Target, RNA polymerase sigma-70 factor from Pedobacter: MPVYSNFSDEELTVLLKQEDQIAFTEIYNRYWAEMYYHTFRMLRDEDSSKDVVQDVFSTLWLKSASLNVSTKLSGHLYISVRNKVLNLVAQNKVRNDYLSSVAAFITESTNDASVFDEQQILDLVEAEIQKLPPRMKEIFELSRKDNLSHKEIAKKLNISDQTVKKQVQNALKIIKNRLPMVESGIFVLIFLR

Starting binder, a 63-residue minibinder with two helices: MPMTYSEIIEKIENALIDVQDEIKVALRAEPSDENDERLDQLYEIDMALVQALLYYIAKKAAQ

The site is largely helical. Target Arg41, Tyr78 and Arg82 offer polar contacts, beside hydrophobic surfaces around Met42, Val89, Phe116 and Val188. All structures and binding effects here are computed predictions, not measurements.

Mutated residues are always the binder's, and the residues they contact are the target's. Each variant is made from and compared with the reference, the best design so far.

## Variant 1

Q: In helix 1, Ile8 rests against target Phe116 and the Leu16 backbone hydrogen-bonds to Arg82. In helix 2, Ile45 meets Val188. What is the predicted outcome of Ile8Arg+Leu16Glu+Ile45Val?

A: Greatly impaired binding. The binder cannot be placed reliably, so its new contacts are unknown. Two new charges and a shortened side chain may disrupt hydrophobic packing, but no single mutation can be blamed.

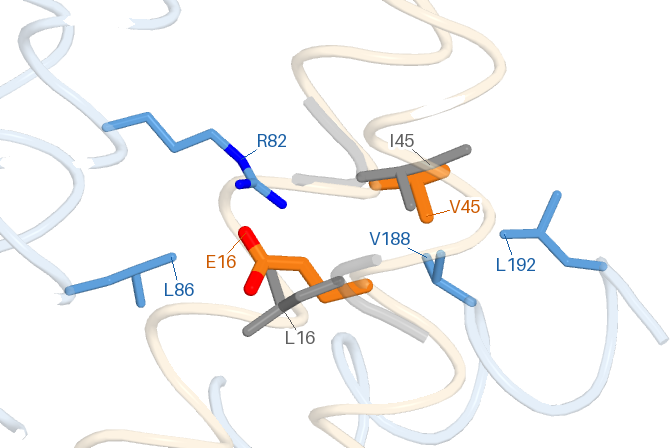
Ile45Val and Leu16Glu overlaid on the reference pose, with old side chains gray, new ones orange, and target Arg82, Leu86, Val188 and Leu192 blue. In every panel, a dashed line is a polar contact in that particular model; some don't hold up in repeat predictions, and the text doesn't count them.

## Variant 2

Q: Leu16 bonds to target Arg82 through its backbone. In helix 2, Glu44 forms a salt bridge with Arg41, and Ile57 grazes Val89 and Leu99. Does Leu16Ala+Glu44Leu+Ile57Thr weaken or strengthen predicted binding?

A: It weakens it sharply. Ala16 keeps the backbone bond and Thr57 settles against Val89, but Leu44 only brushes Arg41. The lost salt bridge is a plausible cause, though it is not isolated here.

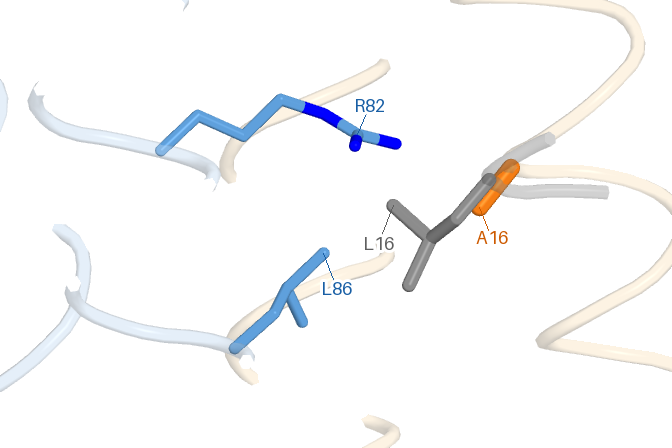
Leu16Ala beside target Arg82 and Leu86.

## Variant 3

Q: Tyr5 in helix 1 touches target Val115, and Leu54 in helix 2 lies against Val89 and Leu99. Is Tyr5Glu+Leu54Glu expected to harm or help the complex?

A: Harm it. Glu5 finds no lasting partner, while Glu54 sits against Val89 and Tyr98. Carboxylates probably suit these greasy surfaces poorly, since they must shed water without gaining a countercharge.

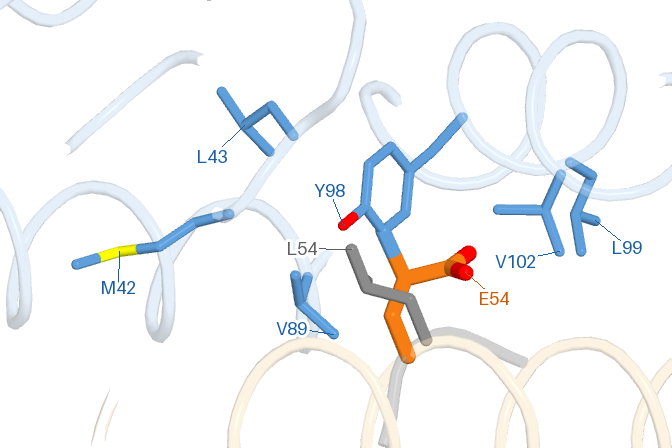
Leu54Glu among target residues including Val89, Tyr98 and Leu99.

## Variant 4

Q: Leu16 has its backbone bond to target Arg82. In helix 2, Glu34 and Leu53 just reach Lys165 and Leu86, respectively. Would ordering Leu16Asp+Glu34Tyr+Leu53Phe give me a better predicted binder?

A: No, a worse one, in a different pose. Asp16 forms a salt bridge with Arg82 and touches Leu189 and Leu192. Phe53 meets Gly185, Ile186 and Leu189, while Tyr34 holds no contact. The new contacts apparently do not make up for the rearrangement.

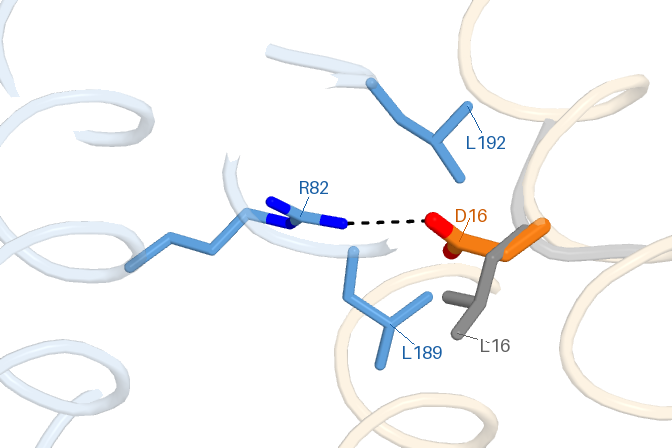
Leu16Asp with target Arg82, Leu189 and Leu192, the old binder overlaid on the new pose.

## Variant 5

Q: Glu44 pairs with target Arg41, and Ala48, one turn along helix 2, skims Gly185. How would you characterise the predicted effect of Glu44Asp+Ala48Ser?

A: Improved binding, and this becomes the reference. Asp44 keeps the salt bridge, and Ser48 lightly touches Ser184 and Gly185. A shorter acid may hold the ion pair more firmly, or the small hydroxyl may suit its surroundings; the two effects cannot be separated.

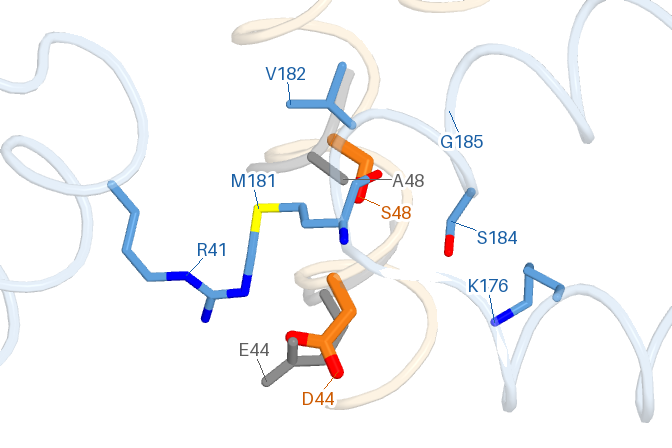
Glu44Asp and Ala48Ser near target Arg41, Lys176, Ser184 and Gly185.

## Variant 6

Q: Lys11 in helix 1 leans on target Leu189. Does Lys11Arg weaken or strengthen modelled binding?

A: Neither; it holds steady, and the reference stays. Arg11 still meets Leu189 but lies near the like charge of target Arg193. That repulsion may offset contacts gained by binder Ile8 with Phe116 and Val50 with Leu86.

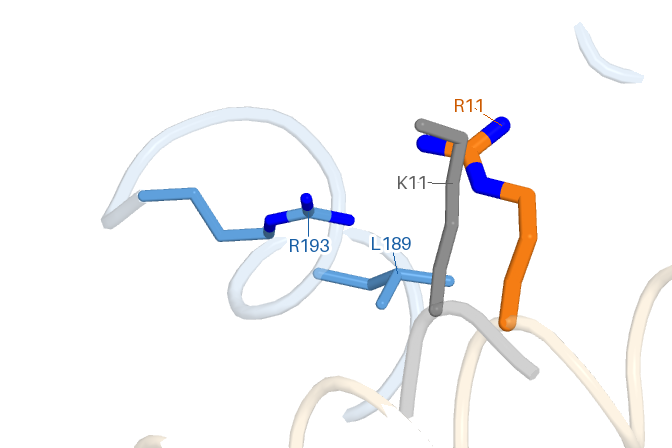
Lys11Arg with target Leu189 and Arg193.

## Variant 7

Q: Ala52 in helix 2 makes slight contact with target Val182. Is Ala52Phe predicted to be harmful or helpful?

A: Roughly neutral, so it is not kept. The ring sits more fully against Val182. Binder Leu54 gains Leu99 and Tyr55 gains Ala103, but Tyr56 loses Ile186 and Ala58 loses Leu99. The bulk seems merely to redistribute packing.

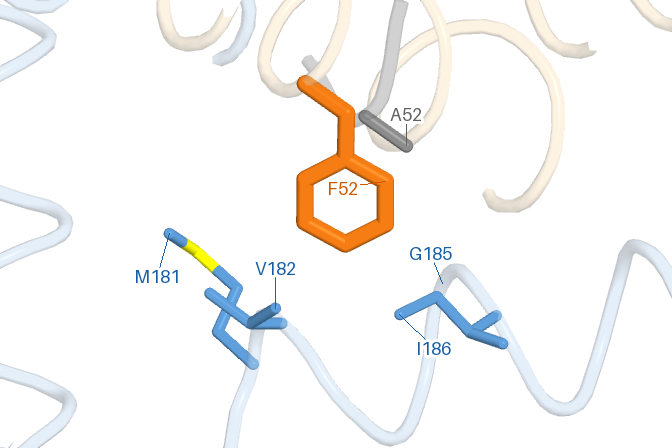
Ala52Phe with target Met181, Val182, Gly185 and Ile186.

## Variant 8

Q: Asp44 holds the salt bridge to target Arg41. If I ordered Asp44Met, should I expect a better binder?

A: No, the prediction is much worse. Met44 lies along Arg41 but cannot pair with its charge, and new contacts from binder Val50 and Tyr55 do not compensate. This lone mutation, echoing the leucine tried earlier, suggests that position 44 needs an acid.

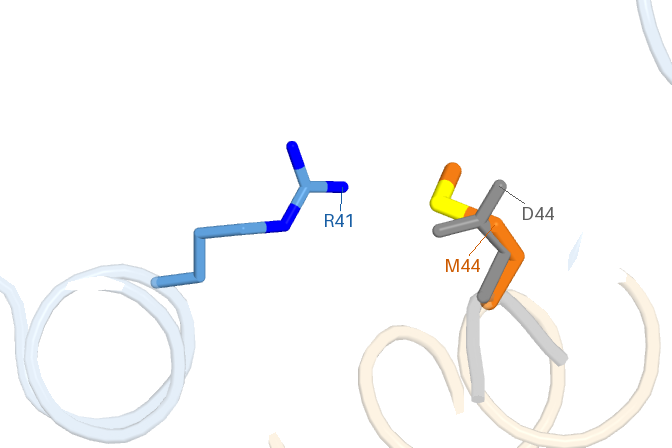
Asp44Met beside target Arg41.

## Variant 9

Q: Met47 in helix 2 nestles among target His38, Arg41, Met42 and Tyr78. What binding outcome is computed for Met47Ile?

A: Improved binding, making this the new reference. Ile47 concentrates on Arg41 and Met42, and binder Ile8 gains contact with Phe116. Although it touches less here, the stiffer, branched side chain may fit more snugly and give up less freedom on binding.

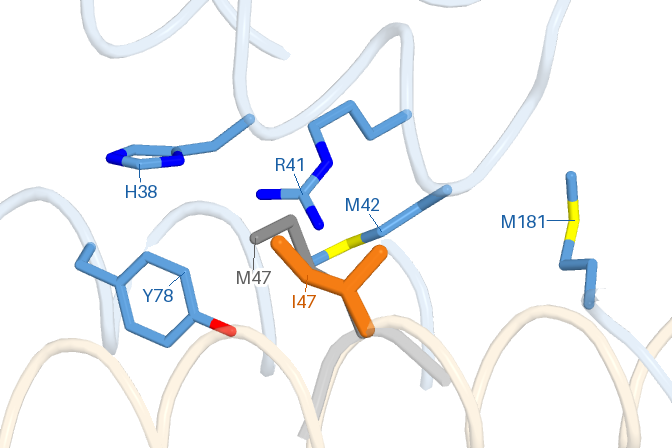
Met47Ile among target His38, Arg41, Met42, Tyr78 and Met181.

## Variant 10

Q: In helix 2, Glu37 has no consistent partner in this reference, while Tyr55 rests on target Ile106. Does Glu37Val+Tyr55Lys weaken or strengthen predicted binding?

A: It weakens it, and the binder docks differently. Neither new residue keeps hold of the target. Losing the aromatic ring against Ile106 is a likely cost, though Val37 may contribute.

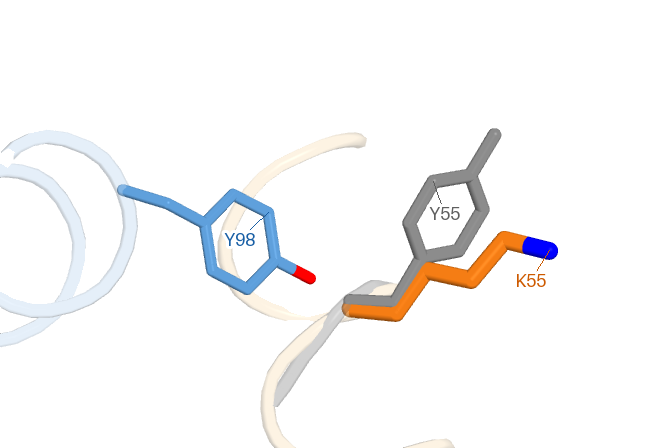
Tyr55Lys with target Tyr98, the old binder overlaid on the new pose.

## Variant 11

Q: Lys11 touches target Leu189, Glu37 is unengaged, and Ile57 contacts Val89 and Leu99. Is Lys11Leu+Glu37Ala+Ile57Val harmful or helpful to the modelled complex?

A: Neither, and the reference stands. Leu11 meets Val188, Ala37 stays free, and Val57 retains Val89. The binder slides: its Met3 and Ile8 leave Phe116, and its Asp18 loses a salt bridge to Arg193. In exchange, Met3 finds Phe191, and binder Glu7 bonds with Lys165 and Gln169. The gains and losses appear to cancel.

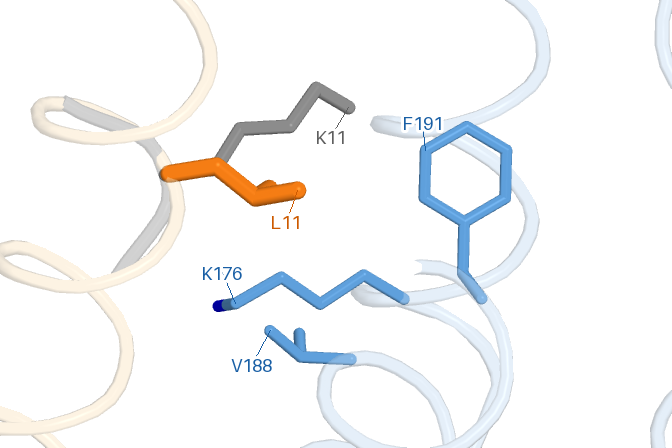
Lys11Leu with target Lys176, Val188 and Phe191, the old binder overlaid on the new pose.

## Variant 12

Q: Leu49 in helix 2 loosely contacts target Gly185, Val188 and Leu189. Would ordering Leu49Phe get me a binder predicted to be better?

A: No, an equivalent one, so Leu49 stays. Phe49 presses against Gly185, Ile186 and Leu189, and binder Tyr55 picks up Ala103. The contacts do not explain why this extra packing brings no gain.

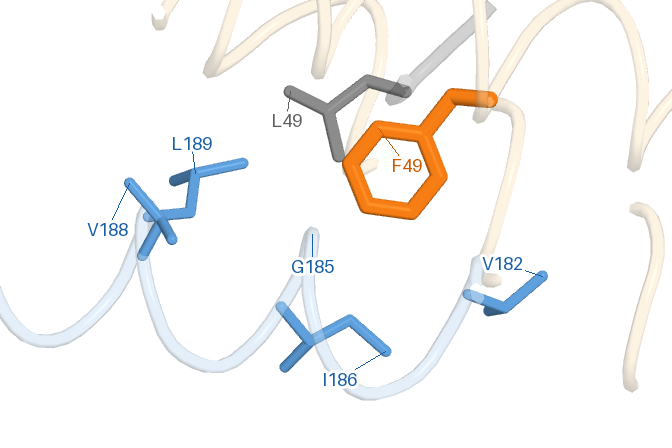
Leu49Phe near target Gly185, Ile186, Val188 and Leu189.

## Variant 13

Q: Along helix 2, binder Arg38 has no regular partner, Leu54 now touches target Val102, and Ile57 meets Val89 and Leu99. What is the predicted outcome of Arg38Lys+Leu54Ile+Ile57Val?

A: Improved binding, and all three mutations enter the reference. Lys38 remains free, Ile54 spans Val89 and Val102, and Val57 keeps Val89. Binder Leu53 also gains Val89 and Glu37 gains Lys165, while Asp18 loses its bridge to Arg193. A closer hydrophobic fit around Val89 may explain the result, but no mutation is tested alone.

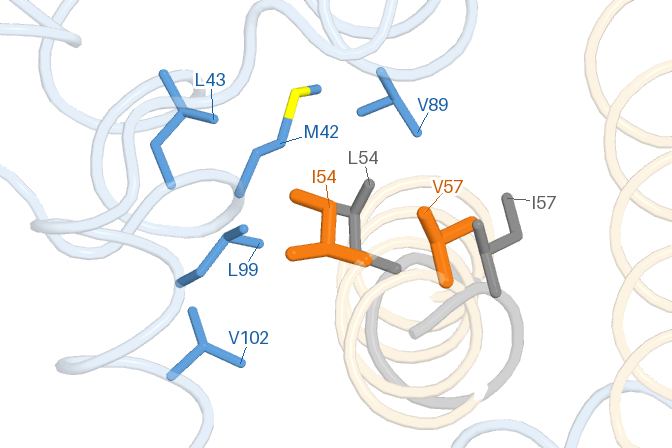
Leu54Ile and Ile57Val near target Val89, Leu99 and Val102.

## Variant 14

Q: Glu37 now touches target Lys165 and hydrogen-bonds to Gln169, while Tyr43 in helix 2 lies against Tyr78. Is Glu37Pro+Tyr43Glu expected to weaken or strengthen binding?

A: Weaken it greatly, with a changed binding arrangement. Pro37 loses both contacts, and Glu43 still meets Tyr78 but without a ring. Proline may distort the helix, and the acid may replace aromatic packing poorly; either could be responsible.

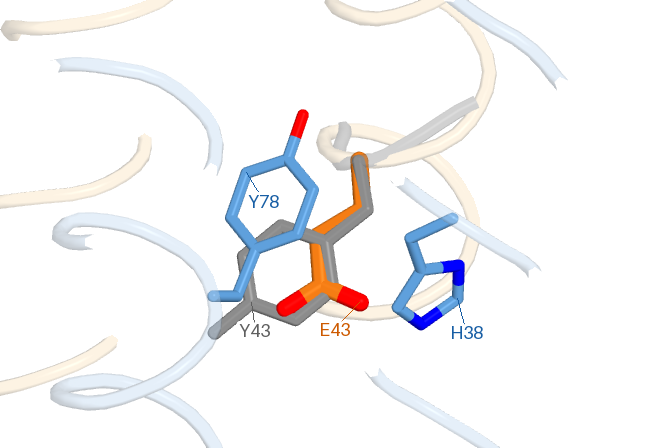
Tyr43Glu with target His38 and Tyr78, the old binder overlaid on the new pose.

## Variant 15

Q: Tyr56 in helix 2 covers target Val182. Is Tyr56Glu predicted to harm or help the complex?

A: Harm it, so Tyr56 stays. Glu56 loses touch with the target, and the binder moves. Its Glu10 and Glu13 gain salt bridges to Lys173 and Lys176, and Ile17 reaches Leu172, but Met3, Lys24 and Glu37 part from Phe116, Ile79 and Lys165, respectively. The ring probably helps seat the binder.

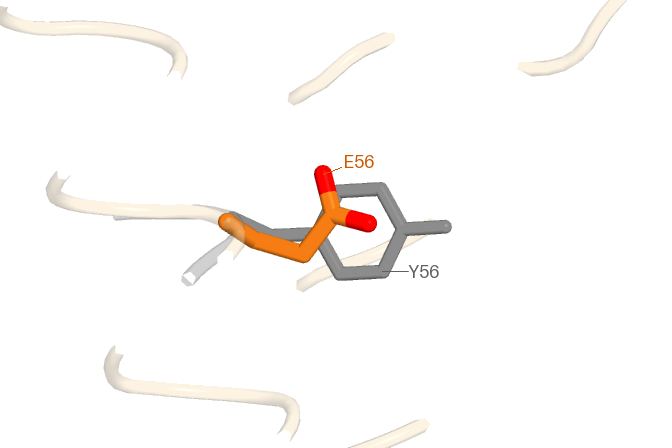
Tyr56Glu with the old binder overlaid on the new pose and no target residue near enough to draw.

## The resulting design

The best design is variant 13: MPMTYSEIIEKIENALIDVQDEIKVALRAEPSDENDEKLDQLYDIDISLVQALIYYVAKKAAQ

It carries Arg38Lys+Glu44Asp+Met47Ile+Ala48Ser+Leu54Ile+Ile57Val and is predicted to bind far better than the start, with a confidently modelled interface. In this model, binder Ser48 hydrogen-bonds to target Lys176, and Ile47 also reaches His38 and Tyr78.

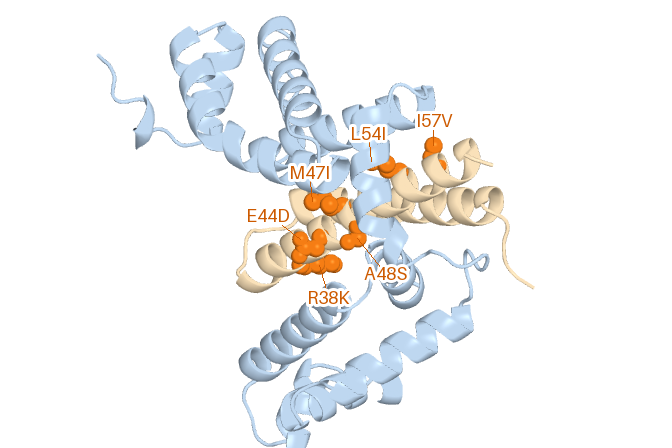
The whole final complex, with the target pale blue, the binder pale orange, and side chains that differ from the start as orange spheres.

## What this target wants

The predictions favor an interface carried mainly by helix 2, with an acid at binder position 44 facing target Arg41 and isoleucine at 47 against Met42. They also favor compact hydrophobic residues at 54 and 57 near Val89, and serine at 48, though these enter only in combinations. Tyrosine is worth keeping at 56 against Val182 and, less certainly, at 43 and 55 against Tyr78 and Ile106.

Binder Gln20 and Asp46 bond to target Arg82, and Gln51 to the Arg41 backbone, at both start and finish, but are never mutated. In helix 1, Met3 and Ile8 add hydrophobic contact with Phe116.

The predictions argue against removing the charge at 44 or replacing hydrophobic contact residues with charged ones. Larger rings at 49 and 52 bring no computed benefit, and new salt bridges do not pay off in variants that move the binder from its pose.